# Substitutions in a minibinder against 3-hydroxybutyryl-CoA dehydratase

The target is 3-hydroxybutyryl-CoA dehydratase.

Target sequence: MTPQDIEAKVGQNVATSEWAEMSQERINQFAEATGDHQFIHVNEEMAKQTPFGGTIAHGFLTLSMIPYLTAESDFPRMDGIKMAVNYGGNKTRFISPVRSGKRIRGHWKLIEMTEKRPGQWQQTCEITIEIEGEEKPALICEWMTQYFV

Starting binder sequence: GPTFEELYEKLEELAEKATGEVKAEVELALFNMKAAKDYFEEQGYEGEPFEEIMEEYKPRVEAIIKKAEEQVAQ

Modelled complex:
């Protein structure tokens, strides 16, 4: 698609990902990578005794899944990209914890596609991370990417 | 039904009066409830999901309260 083809989709849902399991193995690996070994994430026996009824994913693990979920989606591919960079995020709100073993998927609504300079596009999406079988999402955020063509 | 705070306050009262393994069970319930609440607040989670989680947990807390009340009444 051209940048203009993508720009024409502003205001639309432009992608939905495949489901991904938030497994205990994934949670444990994230705990090792970040040093966040709070028992609510990694100690199944103790976590079962809490109101959560089991271990839960780190909120930042769920946020960090966005690149994986994007790759597992029908997200529009722009022609002629020389470089793409994460530019930042806005308005991240953690809404509901993801219990270990639940599946998640992402939804992308394109809210901005603007050429900042010739050949430099800024794309902003509102991203919602759905938890399978739950009405409330895990999180909502705005994600900004810059593309150089 | 009773709120998280009402249940927590009731357990705190019973923890002062209960003895033995019942006291330990009350203290463990207090610990687990506080750990979940503190994590929820630290993460910045919004809205009613914590109350929904508490509804699932409430029967367990009420059973502990009832057991402790029976011991204290002896």
């Amino acid at each position: 698609m051209t940048p203009q083809d993508i720009e024409a989709k502003v205001g639309q849902n432009v992608a939905t990902s495949e489901w991904a399991e938030m497994s205990q193995e994934r949670i444990n690996q994230f705990a090792e990578a970040t040093g966040d070994h709070q028992f609510i994430h990694v100690n199944e026996e103790m976590a079962k005794q809490t109101p959560f009824g089991g271990t839960i994913a780190h909120g930042f693990l769920t946020l960090s899944m966005i690149p994986y979920l994007t790759a597992e989606s029908d997200f529009p591919r722009m022609d002629g990209i020389k470089m793409a960079v994460n530019y930042g995020g806005n308005k991240t709100r953690f809404i509901s914890p993801v219990r270990s073993g639940k599946r998640i998927r992402g939804h992308w609504k394109l809210i901005e596609m603007t050429e900042k300079r010739p050949g430099q596009w800024q794309q902003t999406c509102e991203i919602t991370i759905e938890i399978e079988g739950e009405e409330k999402p895990a999180l909502i955020c705005e994600w900004m990417t810059q593309y150089f063509v | 039904g009773p709120t998280f705070e009402e249940l927590y306050e009731k357990l705190e009262e019973l923890a002062e009066k209960a003895t033995g393994e019942v006291k330990a069970e009350v203290e463990l319930a207090l610990f687990n409830m506080k750990a979940a609440k503190d994590y929820f607040e630290e993460q910045g989670y919004e809205g009613e999901p914590f109350e929904e989680i508490m509804e699932e947990y409430k029967p367990r807390v009420e059973a502990i309260i009832k057991k402790a009340e029976e011991q204290v009444a002896q």

Every structure, and every gain, loss or lack of change in binding, is a computational prediction rather than a measurement.

## Helices 2 and 3 around target Q49–F52

Round 1 makes A36L+E48R+Y57F in the starting binder, and computed binding goes down sharply. Originally, A36 in helix 2 rests against target P51 and F52. In helix 3, E48 forms a salt bridge with target K136, and Y57 hydrogen-bonds to the backbone of target Q49. The variant cannot be placed reliably, and crowding, charge repulsion and the missing hydroxyl all remain possible causes.

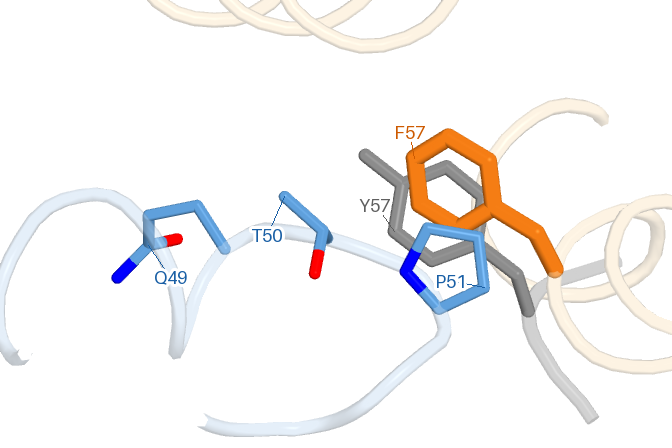
Y57F beside target Q49, T50 and P51, with the old side chain in gray, the new one in orange and target residues in blue. The close-ups each come from a single predicted structure, whose polar contacts are dashed; the description keeps to bonds found in a majority of the models.

Round 2 tests N32K, which is predicted to bind far worse. Binder N32 lies against target Q49 and T50 and hydrogen-bonds to the Q49 backbone, whereas the lysine variant has no dependable pose. A long, charged side chain may fit poorly so close to the target.

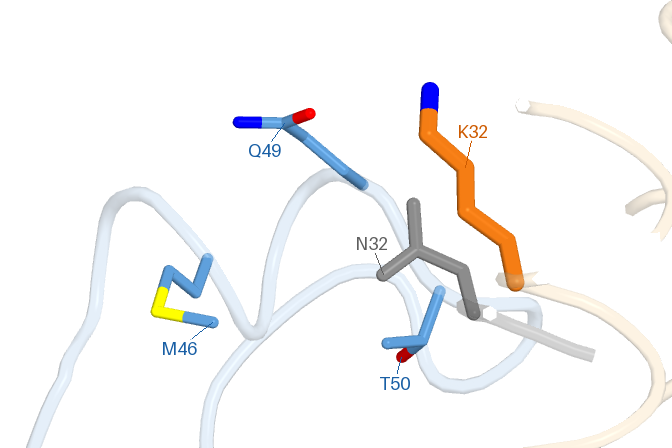
N32K with target M46, Q49 and T50.

With N32S+Y39F+Y57F in round 3, the modelled interface deteriorates greatly. The substitutions shorten or remove the groups that hydrogen-bond to the target Q49 backbone (binder N32 and Y57) and to target H41 (binder Y39). No clear binding mode remains, and the individual effects cannot be separated.

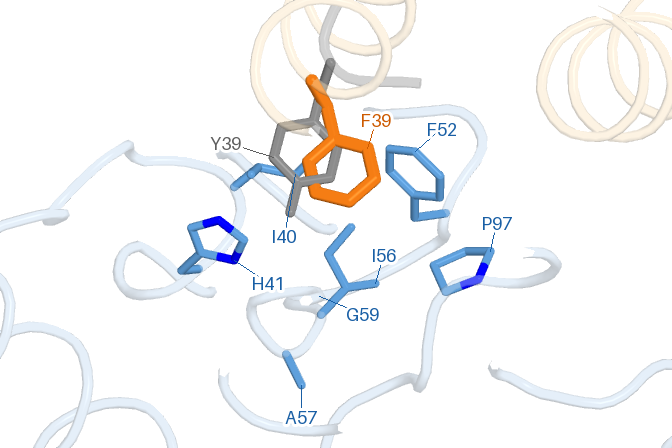
Y39F among target residues including I40, H41, F52 and I56.

Round 4 introduces A36G+E52G+R60K, and computed binding falls steeply. Binder A36 loses the methyl group that meets target P51 and F52, while binder E52 and R60 only graze the target to begin with. The variant's placement is uncertain, but glycines in helices 2 and 3 could loosen the fold as well as the packing.

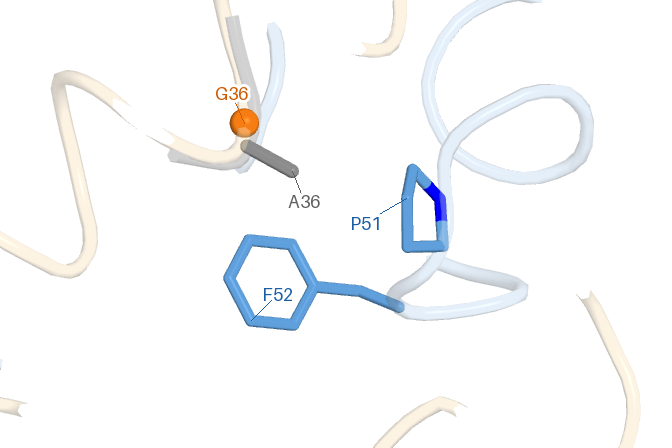
A36G near target P51 and F52, with the variant laid onto the earlier design's pose.

## The binder loop and its flanking helices

In round 5, Y39W+Y45L+E46F is predicted to bind worse than the starting design, still the running best. Binder Y39 contacts target I40, H41, F52 and I56. In the binder loop, Y45 lies along target F94–P97, and E46 shares a backbone hydrogen bond with target F94. Reshaping these side chains together leaves no reliable pose from which to assign the loss.

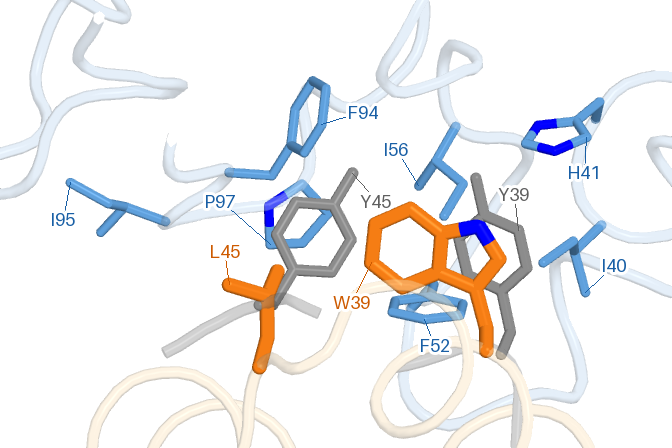
Y39W and Y45L with target I40, H41, F52, I56, F94, I95 and P97.

E46D, in round 6, leaves computed binding about the same. Aspartate keeps the charge but has no persistent target contact, so the backbone hydrogen bond to target F94 appears dispensable. The substitution is not kept.

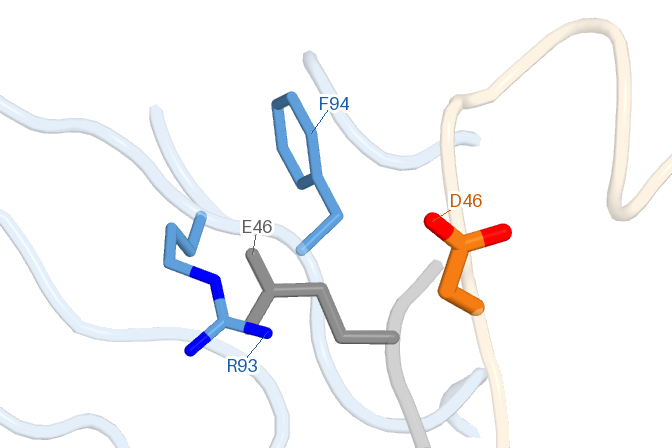
E46D beside target R93 and F94.

Round 7 makes M33W in helix 2, and the modelled interface deteriorates. The methionine only brushes target P51, and the tryptophan variant cannot be positioned with confidence. The bulky indole may disturb the neighboring packing.

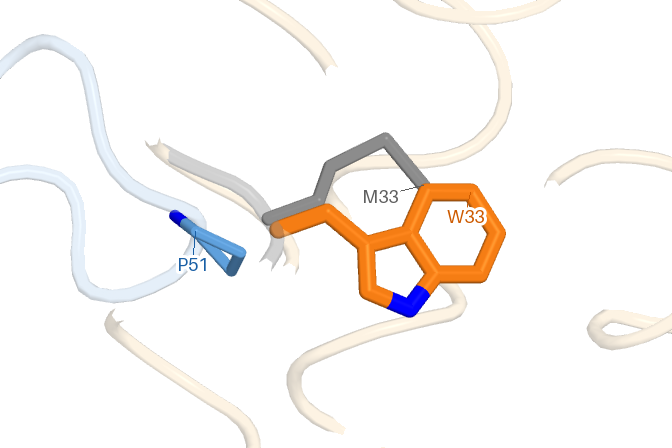
M33W near target P51.

Round 8 tries Y39I, which is predicted to bind about as well as the running best and is not retained. Isoleucine still touches target I40 and F52 but gives up target I56 and H41, including the hydrogen bond. Binder E46 meanwhile gains a backbone hydrogen bond with target I95. Either a smaller hydrophobic side chain suffices here or the loop contact compensates.

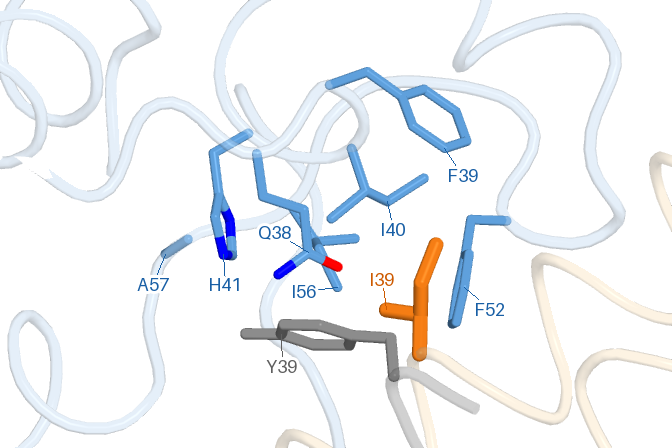
Y39I among target residues including I40, H41, F52 and I56.

With E56W in round 9, computed binding goes down. Binder E56, in helix 3, forms a salt bridge with target R99 that tryptophan cannot make. Losing this charge pair is a plausible cause, although the variant has no trustworthy pose.

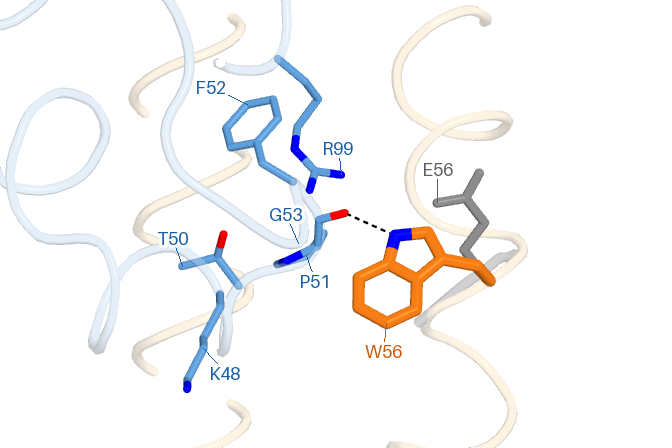
E56W with target residues including T50, P51, F52 and R99.

Round 10 makes P49S, and the modelled interface improves greatly. The proline, near the start of helix 3, rests on target I95 and S96, whereas the serine has no steady target contact. Elsewhere, the backbone of binder G47 gains hydrogen bonds to target I95 and K136, and binder F50 reaches target P51. Binder E48 loses its salt bridge, and binder F40 and I53 lose their packing against target F52 and P97, respectively. Removing proline's backbone constraint may let the adjoining loop settle more favorably. This variant becomes the running best.

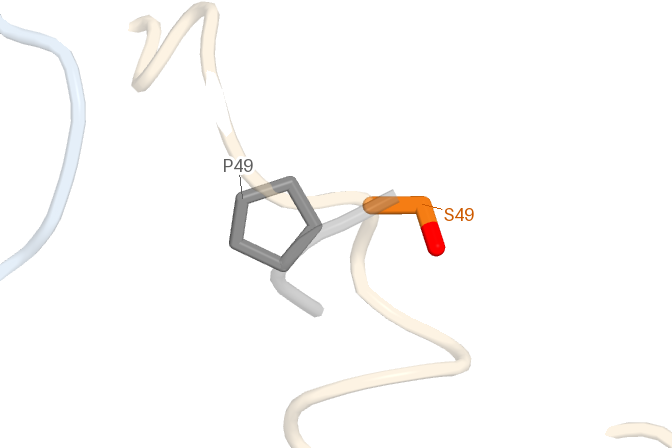
P49S, with the old binder laid onto the new pose.

## The helical face over target P51 and F52

Round 11 adds I53Q, and the design is predicted to bind far worse. Binder I53, in helix 3, sits against target P51 and F52, which glutamine only skims. Binder G47 also loses its hydrogen bonds, and new packing by binder F40 and E46 does not make up the difference. A polar amide seems a poor match for these nonpolar rings.

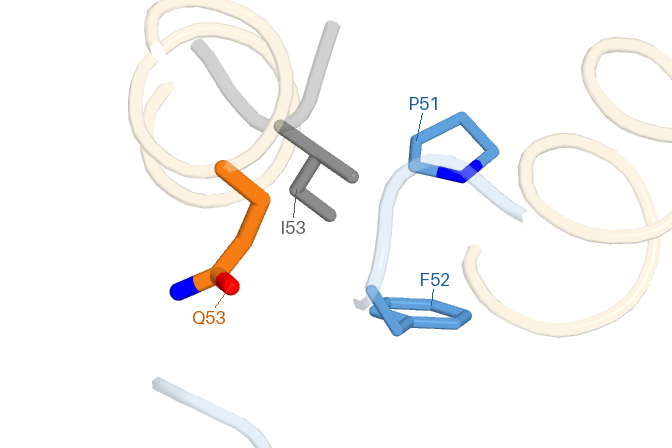
I53Q beside target P51 and F52.

Round 12 combines N32G+F40V+Q43M in helix 2, and computed binding goes up. Binder G32 gives up the hydrogen bond to target Q49 and retains only glancing contact. Binder V40 packs against target F52, which the phenylalanine had scarcely reached, and M43 meets target F94, where the glutamine had no lasting contact. The backbone bond of binder E46 moves from target F94 to I95, and binder E48 regains its salt bridge. Added hydrophobic packing may explain the gain, but no substitution is isolated. All three are carried forward.

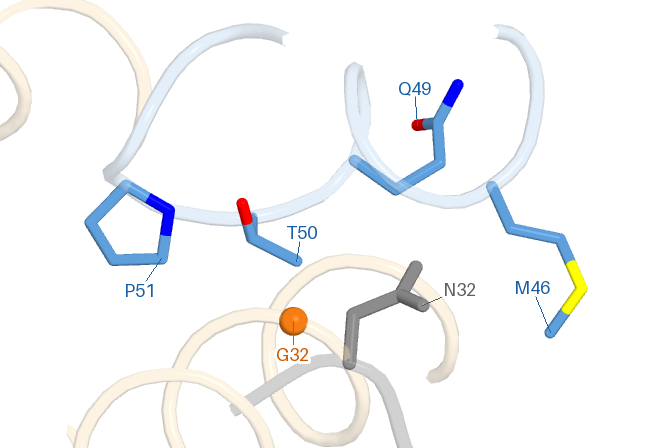
N32G with target M46, Q49, T50 and P51.

Y57F in round 13 leaves the modelled interface about as good as before and is not adopted. In this running best, binder Y57 contacts target T50 and P51 without a hydrogen bond, so its hydroxyl probably contributes little. Phenylalanine keeps those contacts and, along with binder L28, reaches target Q49.

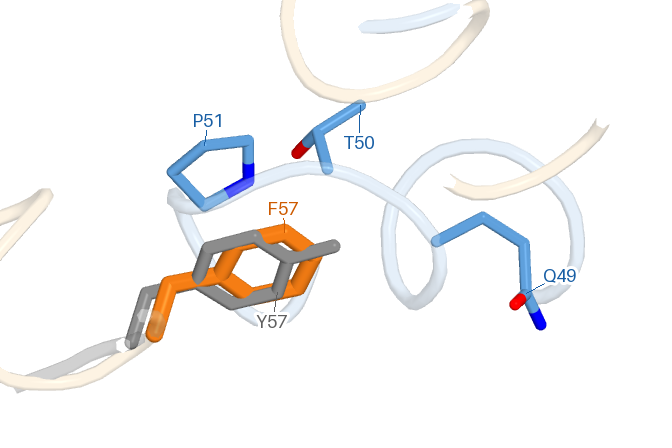
Y57F against target Q49, T50 and P51.

Round 14 tests I53Q on the current running best, and computed binding drops sharply. Isoleucine covers target P51, F52 and P97, while glutamine loses P51. Binder S49 also loses a hydrogen bond it now makes to the target I95 backbone. Binder L28 and F50 gain contacts, but these apparently cannot replace the nonpolar packing.

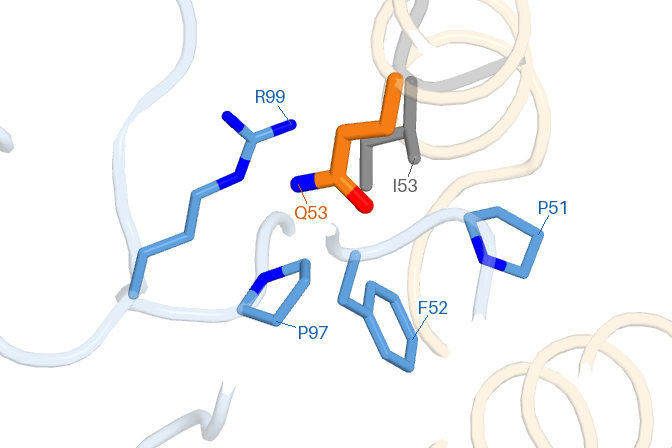
I53Q with target P51, F52, P97 and R99.

## The rim at target Q49 and the surrounding helices

In round 15, A29V is predicted to bind better and joins the running best. Neither residue at this helix 2 position contacts the target consistently. Neighboring L28 gains packing against target Q49, while binder R60 loses a hydrogen bond to the target K48 backbone. The effect may be indirect, and the contacts do not clearly explain it.

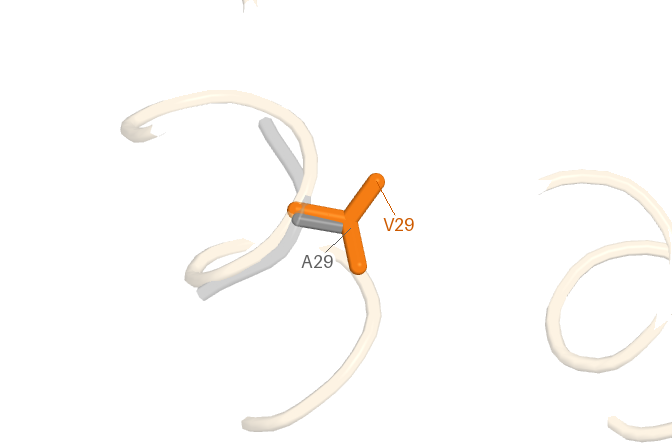
A29V, with no target residue close enough to be drawn.

Round 16 applies Y57F to this design, and the modelled interface deteriorates. Here the tyrosine does hydrogen-bond to the target Q49 backbone. Phenylalanine retains target T50 and P51 but loses both the bond and the packing at Q49. The contrast with round 13 suggests that the hydroxyl matters when the pose offers it a partner.

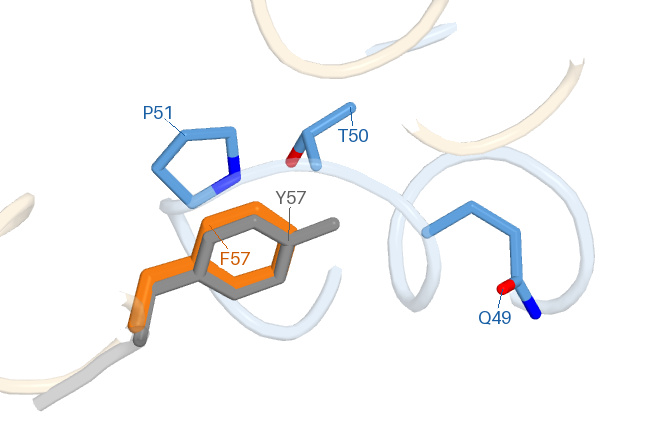
Y57F next to target Q49, T50 and P51.

With Y57L in round 17, computed binding goes down steeply. The tyrosine spans target Q49–P51, but the leucine variant has no credible placement. Leucine lacks the ring as well as the hydroxyl, so the larger loss than with phenylalanine suggests that the ring's reach and flat surface also count.

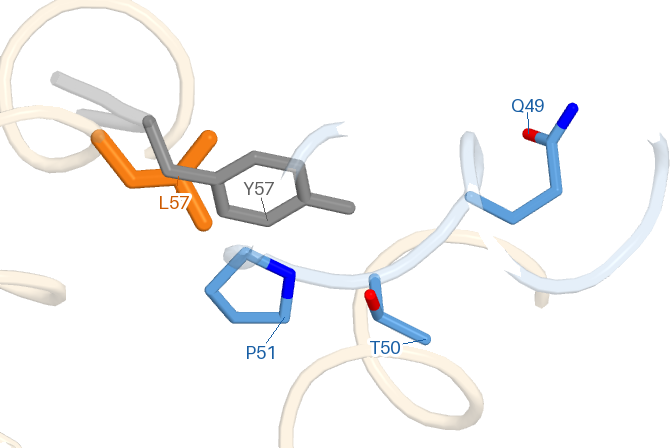
Y57L with target Q49, T50 and P51.

Round 18 returns to I53Q, which is predicted to bind worse. Glutamine keeps target F52 but loses target P51 and P97, and binder S49 again loses its bond to target I95. Although binder F50 picks up target P51, the result again points to a need for hydrophobic packing at position 53.

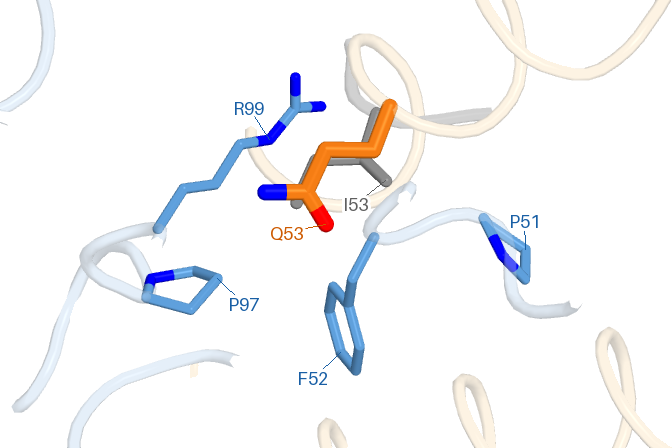
I53Q among target P51, F52, P97 and R99.

Round 19 makes E12L in helix 1, and computed binding is essentially unchanged. Neither side chain has a stable contact with the target, which probably accounts for the tolerance. The substitution is not kept.

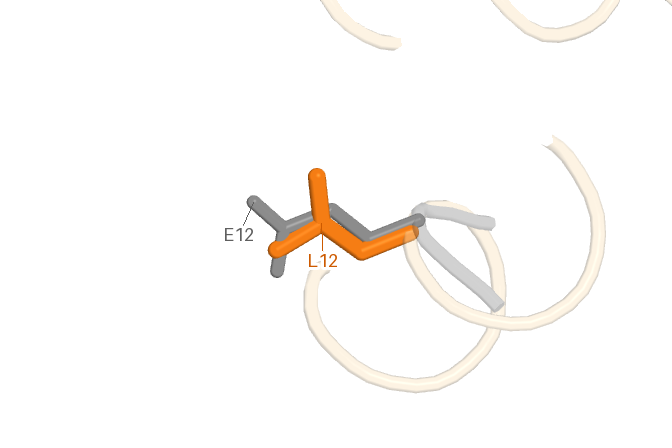
E12L, with no target residue near enough to be shown.

## The interface as a whole

The best design overall comes from round 15 and carries A29V+N32G+F40V+Q43M+P49S. It is predicted to bind far better than the starting design, and its interface is modelled with confidence.

Final binder sequence: GPTFEELYEKLEELAEKATGEVKAEVELVLFGMKAAKDYVEEMGYEGESFEEIMEEYKPRVEAIIKKAEEQVAQ

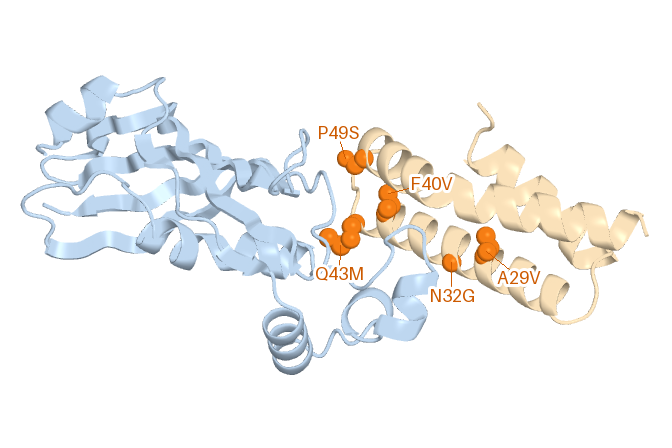
The final complex, with the target in pale blue, the binder in pale orange and side chains that differ from the start as orange spheres.

The predictions favor a nonpolar surface over target P51 and F52, supplied by binder A36, V40, I53 and M54, with the clearest evidence for isoleucine at 53. Beside it, they favor tyrosine at binder position 57, whose ring covers target Q49–P51 while its hydroxyl bonds to the Q49 backbone. Binder F31 and A35 cover target F39, and binder position 39 accepts tyrosine or isoleucine against target I40 and F52.

Along target F94–P97, the favored design uses packing by binder M43 and Y45, a backbone hydrogen bond from E46, and serine rather than proline at 49. That serine ultimately hydrogen-bonds to target I95 and S96. Acidic side chains at binder positions 48 and 56 pair with target K136 and R99, respectively. Valine is preferred to alanine at binder position 29, despite having no steady target contact.

In the binder, the predictions disfavor glutamine at 53, leucine at 57, removal of the Y57 hydroxyl when it has a partner, lysine at 32, and tryptophan at 33 or 56. Changes at A36, Y45 and E48 also accompany predicted losses, but only in combinations, so the case against them is weaker.